# Shaping a minibinder against SarZ

Our target is SarZ, a helix-turn-helix transcriptional regulator from Eubacteriales. The site we care about is mostly helical, with a hydrophobic patch, a nearby loop and several charged side chains.

Here is the target sequence: MKYVENRKEVLDREITGSVDRRSETESMEHEEHMQYRECMDHMEQNVWEALHMFRKLNIGSILPRLNKGEFVLMNGIYHVQKKIGSEHGVKMSDLAKYTHALPPAVSRSIKALEKKRYVRRFVDQNDRRNTLVEITESGQEVLQESNAIMDEFIHRVFEKTDKEEMARLVSYIYQQYELAKEELEKIRESQKKAKEATDEEA

And here is our starting minibinder, 76 residues long: SLKEYKKAMKKMTPEEALIIAIFNGLSPEETEALLNYKKTGKGDDEELEKIFKKLDNFDFDDVSFLYLYFKFKIDE

In silico complex, binder last:
């Protein structure tokens, strides 16, 4: 936790900046207040716009044989199988949990991958209610190809990145996460106390 | 099918449903509707059907897709 120091003081200083305080008329105070508000509005909008720009990249379009869902599922099968050490496939329910997808959606996408012959389904001999999924030999080749394409894309995006500037950006993101987490905890506790007071009056 | 998705929702926790909503790019309004359905079992079937269609298409936004890609790299 080497970088867990008083980030709030640093943030407050940057928000207020070096703006001259209280040495002038009320007109000066009004302009400082307006400039502060405008900075905060633009900063929040710029952060949200930057985060949302990545939603429109359509990164999956660079994959020649898989869409985003299929890429996620095939990697999911590989990693769940590796994690549990199974030589005989992966439960559909475990795959759905690992990939954060609804089981019906996983089932339809696995059926599409099976039509492409990249995966196969079979019945679990130990529990015939379960369907297991494994990657075929041709599926392994496609998955390796797709991962290589993604790895190269990410490498090229970051190869000219200034590492010190990126580390600073990551630090600011962690700071915002911690501040948001603290404020959420305060809000949830306040809501719990208000609910308890209402229930006791009934 | 709406019934199939309702059955799947019954089997998961509210936390799992929230994670699924986030990773599939549901709006705050769509997420609230899904979680309210999870809590109460009640909701507008037309609204829920639209939400389940989004979840059925496996339509990750690129932020969620990149998160899963990096999760796979860490898990290697």
């Amino acid at each position: 936790m080497k970088y867990v120091e008083n980030r709030k003081e640093v943030l407050d200083r940057e928000i207020t900046g070096s703006v001259d305080r209280r040495s002038e008329t009320e007109s000066m105070e009004h302009e400082e207040h307006m400039q502060y508000r405008e900075c905060m509005d633009h900063m929040e909008q710029n952060v949200w716009e930057a985060l949302h720009m990545f939603r429109k990249l359509n990164i999956g379009s660079i994959l020649p044989r898989l869409n985003k869902g299929e890429f996620v599922l095939m990697n999911g099968i590989y990693h769940v199988q590796k994690k549990i050490g199974s030589e005989h496939g992966v439960k559909m329910s475990d795959l759905a949990k690992y990939t954060h997808a609804l089981p019906p959606a996983v089932s339809r996408s696995i059926k599409a991958l099976e039509k492409k012959r990249y995966v196969r389904r079979f019945v679990d001999q130990n529990d015939r209610r379960n369907t297991l999924v494994e990657i075929t030999e041709s599926g392994q080749e496609v998955l390796q190809e797709s991962n290589a394409i993604m790895d190269e894309f990410i490498h090229r995006v970051f190869e000219k990145t200034d590492k010190e500037e990126m580390a600073r950006l990551v630090s600011y993101i962690y700071q915002q996460y911690e501040l948001a987490k603290e404020e959420l905890e305060k809000i949830r506790e306040s809501q719990k106390k208000a609910k308890e007071a209402t229930d006791e009056e009934a | 099918s709406l019934k199939e998705y309702k059955k799947a929702m019954k089997k998961m926790t509210p936390e799992e449903a929230l994670i699924i909503a986030i990773f599939n790019g549901l709006s705050p309004e769509e997420t609230e509707a899904l979680l309210n359905y999870k809590k109460t079992g009640k909701g507008d079937d037309e609204e829920l059907e639209k939400i389940f269609k989004k979840l059925d298409n496996f339509d990750f936004d690129d932020v969620s897709f990149l998160y899963l890609y990096f999760k796979f790299k860490i898990d290697e």

The binder's fifth helix lies across the patch, which includes target Ile59, Phe71, Val72 and Met150. Its first, second and fourth helices gather around target His100 through Arg108.

Every structure and outcome here comes from computation, and none has been confirmed by experiment. Each candidate makes one edit to the best design so far, which we call the reference.

## 1. Serine 1 to glutamate

Let's talk about serine 1 to glutamate. The serine, at the binder's very tip, only grazes target Arg108. The edit makes no real difference to predicted binding.

Glutamate also just brushes the arginine, and binder Lys71 loses a hydrogen bond to the backbone of target Tyr98. A chain end may be too mobile to hold a salt bridge. We keep the starting design.

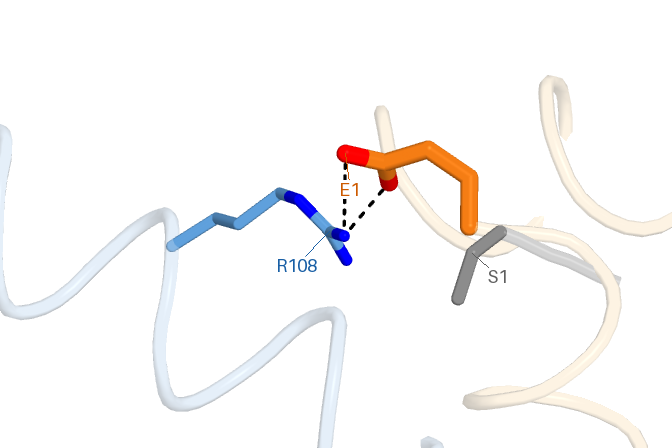
Serine 1 to glutamate near target Arg108, with the old side chain gray, the new one orange and target residues blue. Throughout, dashed lines are the polar contacts of just the one model drawn; the text goes by what most predictions agree on, which may be fewer bonds.

## 2. Aspartate 62 to glutamate

Binder Asp62 opens the fifth helix, hydrogen bonding to the backbone of target Leu57, Asn58 and Ile59 and pairing with target Lys68. Changing aspartate 62 to glutamate yields a binder predicted to match the reference.

The longer side chain loses the Leu57 bond but retains the others and the salt bridge, which probably explains the tie. The reference stands.

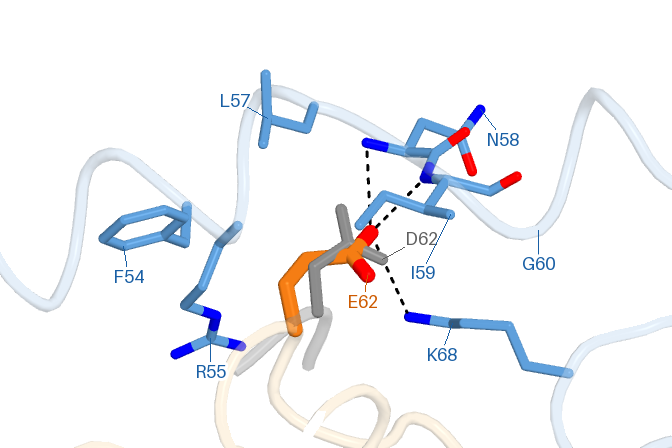
Aspartate 62 to glutamate, with target Leu57, Asn58, Ile59 and Lys68.

## 3. Glutamate 4 to valine

In the binder's first helix, Glu4 rests against target Pro104. With glutamate 4 to valine, the computed interface is likely on a par with the reference.

Valine rests on the same proline, suggesting that this contact needs a little hydrocarbon and no particular charge. We leave glutamate in place.

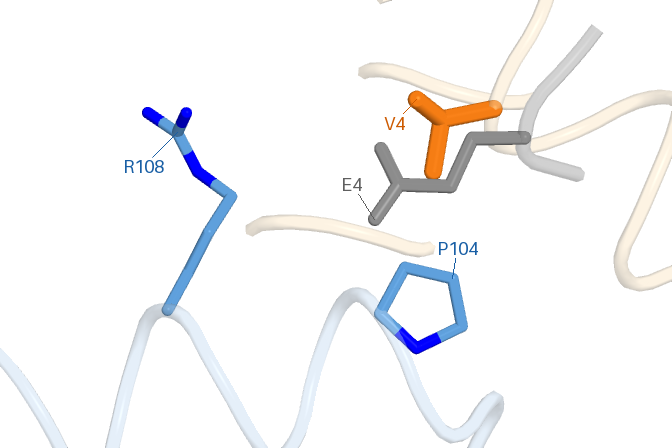
Glutamate 4 to valine, with target Pro104 and Arg108.

## 4. Lysine 71 to glycine

Binder Lys71, in the fifth helix, leans on target Tyr98 and hydrogen bonds to its backbone. If we engineer in lysine 71 to glycine, SarZ is expected to find an essentially unchanged partner.

Glycine makes no lasting contact, and binder Tyr69 slips off target Ile154. The lysine's contacts apparently contribute little, but with nothing gained, we keep it.

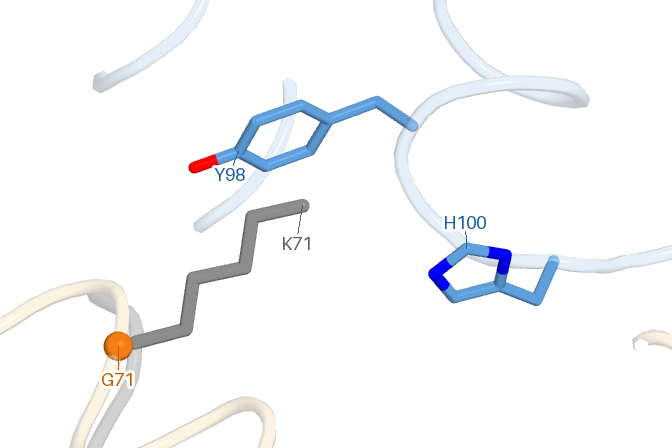
Lysine 71 to glycine, with target Tyr98 and His100.

## 5. Asparagine 57 to lysine

Now take asparagine 57 to lysine, at a spot in the binder's fourth helix with no persistent target contact. This variant's modelled grip is neither tighter nor looser than before.

Lysine finds no partner either, presumably leaving its charge with little to do. The reference stays.

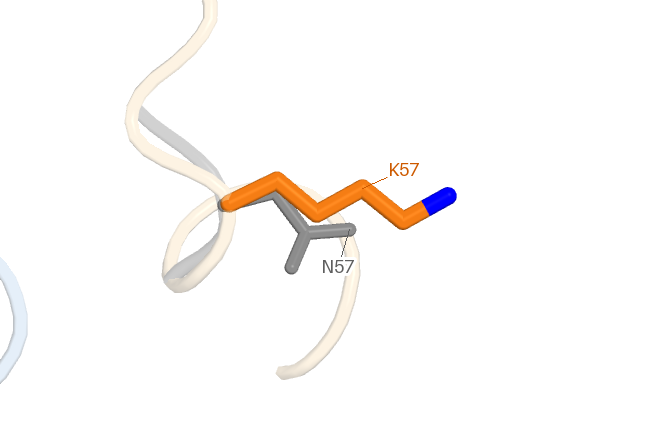
Asparagine 57 to lysine, with no target residue near enough to draw.

## 6. Phenylalanine 60 to tyrosine

Binder Phe60 sits in the loop before the fifth helix, touching target Val72 while its backbone bonds to target Lys68. In this model, phenylalanine 60 to tyrosine appears to leave the binder better at binding SarZ.

Tyrosine preserves both contacts, meets target Gly69 and hydrogen bonds to the backbone of target Thr99. The likely advantage is that the hydroxyl adds a polar anchor without sacrificing the ring. This becomes our reference.

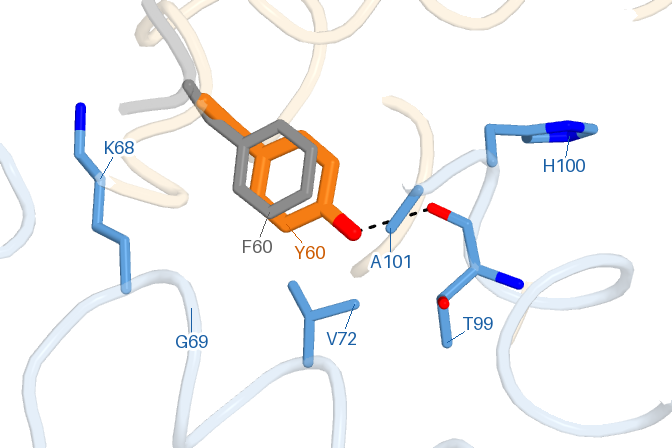
Phenylalanine 60 to tyrosine, with target Lys68, Gly69, Val72 and Thr99.

## 7. Glycine 25 to tryptophan

Let's consider glycine 25 to tryptophan. This glycine, just past the binder's second helix, has no regular contact with SarZ. The edit hurts predicted binding.

Tryptophan lies against target Arg55, while binder Asn24 loses its hydrogen bond to the backbone of target His100. Perhaps the loop needs glycine's flexibility or small size. We keep glycine.

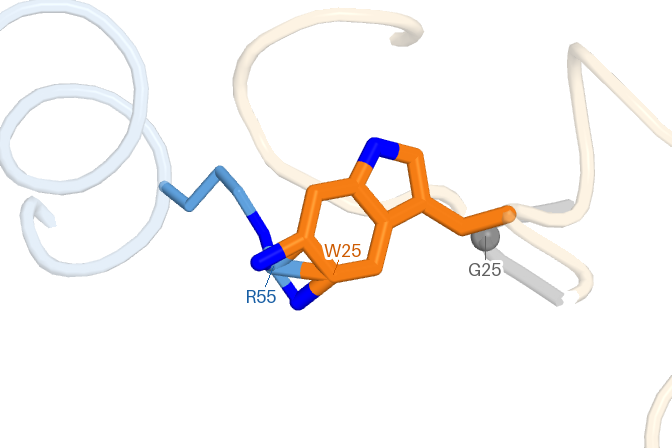
Glycine 25 to tryptophan, with target Arg55.

## 8. Phenylalanine 65 to glutamine

From the fifth helix, binder Phe65 nestles among target Ile59, Lys68, Phe71, Val72 and Met150. Applied here, phenylalanine 65 to glutamine yields a looser predicted binder.

Glutamine holds on to Lys68 alone, and binder Asp62 loses its salt bridge to that lysine. A polar amide is probably a poor substitute for a ring in such greasy surroundings. Phenylalanine stays.

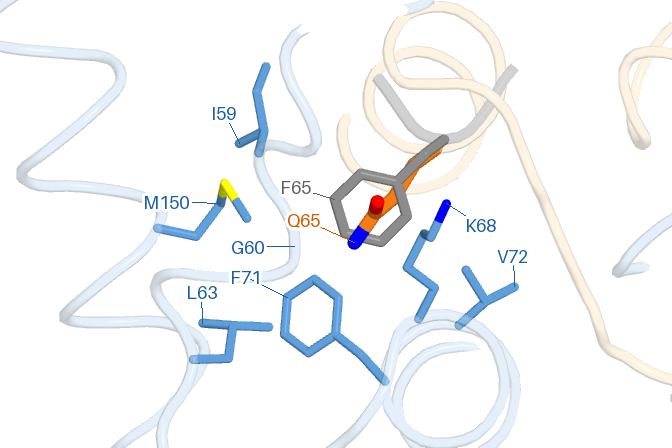
Phenylalanine 65 to glutamine, with target Ile59, Lys68, Phe71, Val72 and Met150.

## 9. Phenylalanine 58 to proline

Binder Phe58 reaches from its loop to target Gly69, Leu73, Ala101 and Ser109. With phenylalanine 58 to proline, the computed interface is likely worse than the reference's.

Proline merely skims target Gly69, Ala105 and Ser109. It seems too short to fill this pocket, and it may also constrain the loop awkwardly. We set it aside.

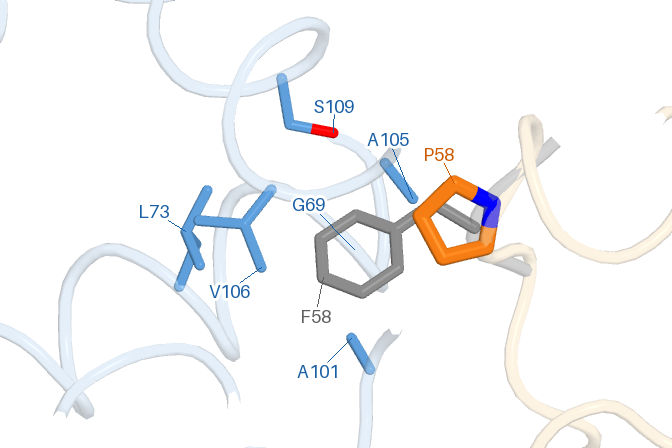
Phenylalanine 58 to proline, with target Gly69, Leu73, Ala101, Ala105 and Ser109.

## 10. Aspartate 62 to proline

We return to binder Asp62, with its bonds to the target backbone and its salt bridge to target Lys68. If we build in aspartate 62 to proline, SarZ is predicted to find a tighter partner.

Proline gives up those polar contacts and sits against target Phe54 and Arg55. Elsewhere, binder Phe58 gains target Ala105 and Val106, and binder Tyr69 bonds to the backbone of target Asn147, though a few other contacts disappear.

Why might that trade pay? Proline suits the start of a helix and may help seat this one, whereas either acid must shed water to make its bonds. We carry Pro62 forward with Tyr60.

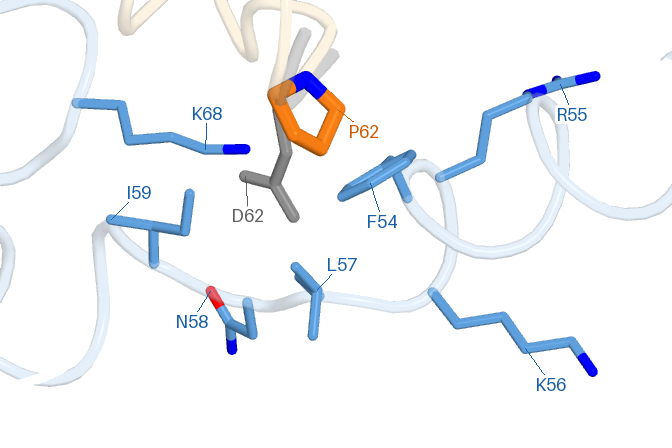
Aspartate 62 to proline, with target Phe54, Arg55, Leu57, Asn58, Ile59 and Lys68.

## 11. Phenylalanine 23 to leucine

In the second helix, binder Phe23 lies against target His100. The phenylalanine 23 to leucine variant's modelled grip is looser than before.

Leucine still touches the histidine, but binder Asn24 loses its bond to that residue's backbone. A flat aromatic face may suit the histidine ring better than a branched chain does. We retain phenylalanine.

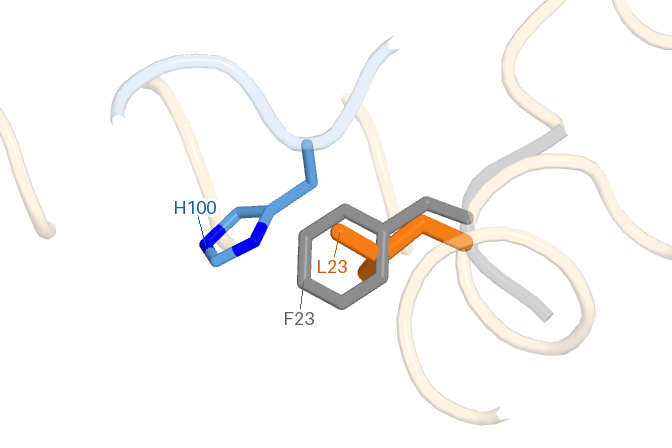
Phenylalanine 23 to leucine, with target His100.

## 12. Methionine 12 to glutamine

Binder Met12, in the loop after the first helix, makes only glancing contact with target Leu102 and Pro103. In this model, methionine 12 to glutamine appears to improve binding.

Glutamine settles against Leu102, as does binder Met9, and binder Tyr5 gains a hydrogen bond to the backbone of target Ala105. The benefit may come from a better seating of the whole first helix. Gln12 joins the reference.

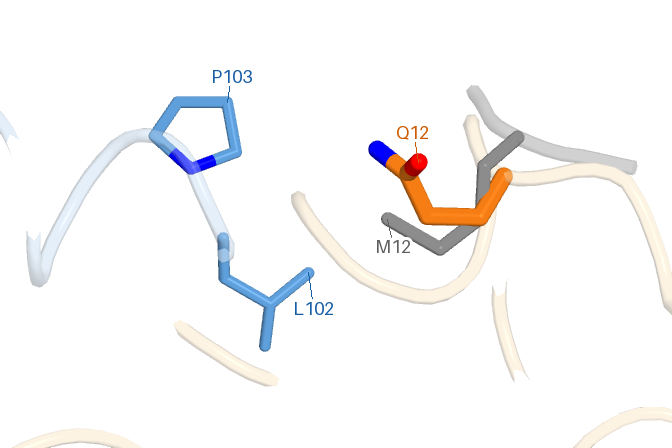
Methionine 12 to glutamine, with target Leu102 and Pro103.

## 13. Phenylalanine 58 to methionine

Let's look at phenylalanine 58 to methionine. By now the binder's ring touches target Gly69, Leu73, Ala101, Ala105, Val106 and Ser109. The edit helps predicted binding.

Methionine keeps all of these except Ser109, and its backbone hydrogen bonds to the backbone of Gly69. It plausibly fills the pocket that proline could not, while flexing enough to let the backbones meet. We adopt it.

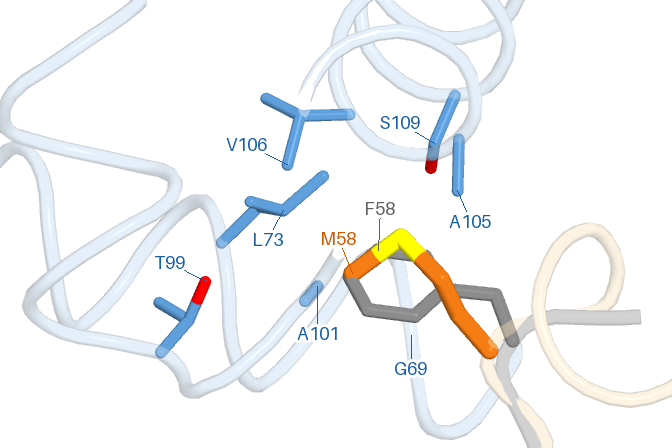
Phenylalanine 58 to methionine, with target Gly69, Leu73, Ala101, Ala105, Val106 and Ser109.

## 14. Isoleucine 20 to arginine

Binder Ile20, in the second helix, presses on target His100 and Leu102. Applied to the reference, isoleucine 20 to arginine yields a far looser predicted binder.

Arginine retains both contacts and even bonds to the backbone of target Ala101. However, binder Gln12 leaves Leu102, binder Asn24 loses its His100 bond, and binder Met58 leaves target Val106. A long, charged side chain probably crowds this snug region, at a cost the new bond cannot repay. Isoleucine stays.

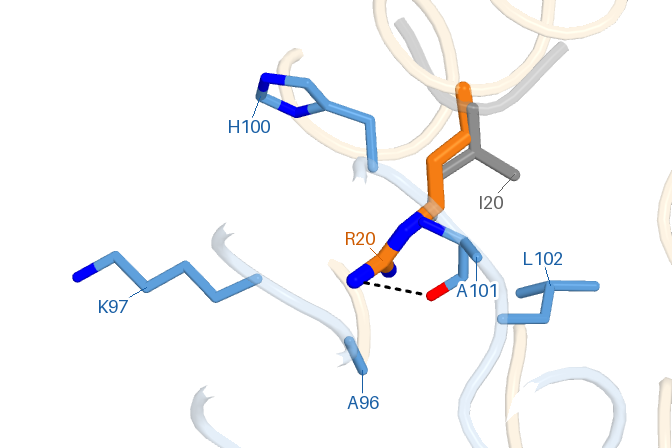
Isoleucine 20 to arginine, with target His100, Ala101 and Leu102.

## 15. Proline 62 to tyrosine

Binder Pro62 now rests on target Phe54, Arg55 and Leu57. For proline 62 to tyrosine, the computed interface likely falls short of the reference.

Tyrosine trades Arg55 for target Ile59, which binder Leu66 stops touching. The bulky ring may displace its neighbor while forfeiting proline's rigidity at the start of the helix. We keep proline.

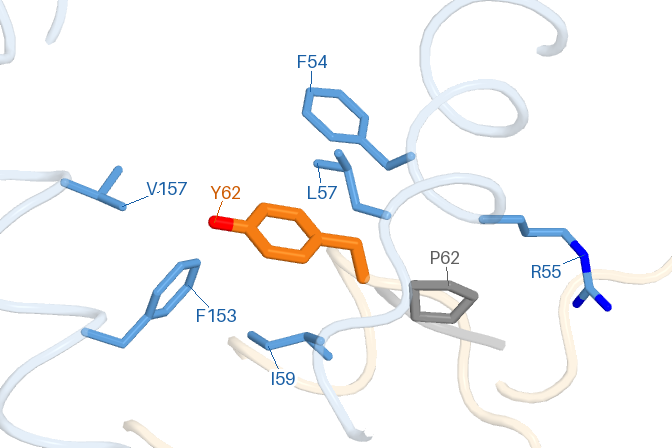
Proline 62 to tyrosine, with target Phe54, Arg55, Leu57 and Ile59.

## 16. Aspartate 59 to asparagine

Binder Asp59, in the loop between Met58 and Tyr60, forms a salt bridge with target Lys68. If we introduce aspartate 59 to asparagine, SarZ is expected to find much the same partner.

Asparagine hydrogen bonds to the lysine, apparently an adequate substitute. Binder Asn24 loses its His100 bond here too, so that loss alone is unlikely to explain the earlier setbacks. The reference is unchanged.

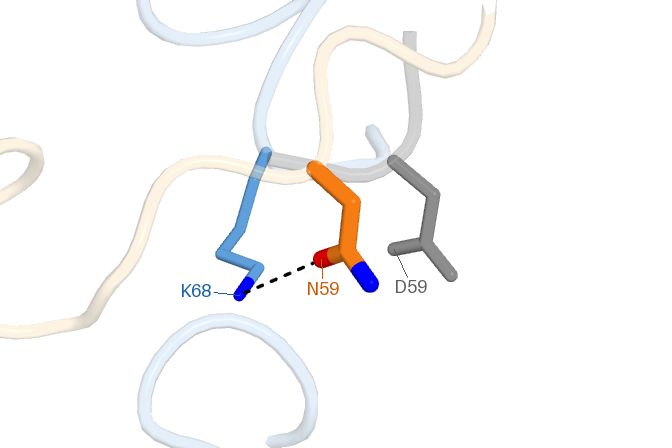
Aspartate 59 to asparagine, with target Lys68.

## 17. Leucine 55 to lysine

From the fourth helix, binder Leu55 meets target Leu102. The leucine 55 to lysine variant's predicted grip is much looser than before.

Lysine scarcely reaches target Leu102 and Ala105. Binder Tyr5 also loses its bond to Ala105, and binder Met58 no longer nestles against target Gly69. The charge likely disrupts the hydrophobic cluster around Leu102. We keep leucine.

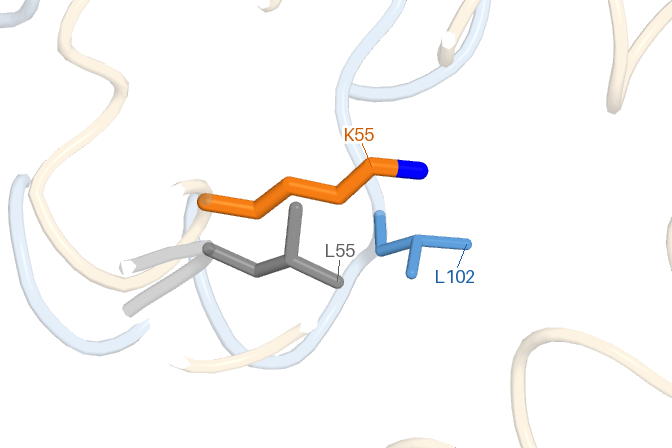
Leucine 55 to lysine, with target Leu102.

## What SarZ wants from a binder

The best design overall is candidate 13. It combines phenylalanine 60 to tyrosine, aspartate 62 to proline, methionine 12 to glutamine and phenylalanine 58 to methionine. Its predicted binding is far better than the starting design's, and its interface is modelled with confidence.

Here is its sequence: SLKEYKKAMKKQTPEEALIIAIFNGLSPEETEALLNYKKTGKGDDEELEKIFKKLDNMDYDPVSFLYLYFKFKIDE

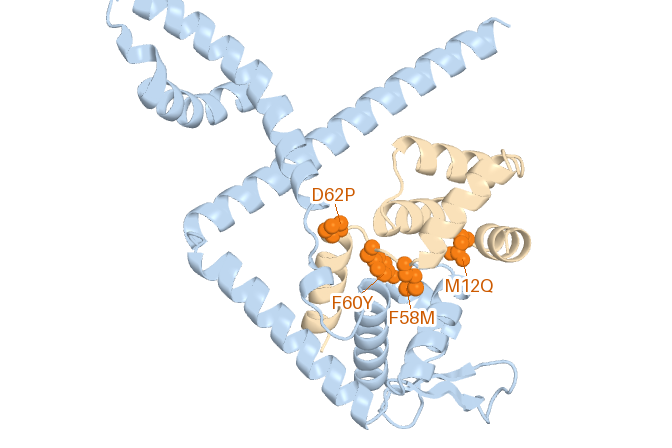
The final complex, with the target pale blue, the binder pale orange and side chains that differ from the start as orange spheres.

So what do the predictions favor? Around target His100 and Leu102, they favor a close, uncharged fit from the binder: aliphatic side chains at 20 and 55, an aromatic ring at 23 and glutamine at 12. Along the binder's fifth helix and the loop before it, they favor a long, flexible hydrophobic residue at 58, tyrosine's ring and hydroxyl at 60, proline at 62 and phenylalanine at 65.

They are largely indifferent to the edits tried at binder positions 1, 4, 57, 59 and 71. They disfavor tryptophan at 25, proline at 58 and a polar amide at 65. Above all, they argue against putting a positive charge at 20 or 55, where the binder closes around the target's Leu102.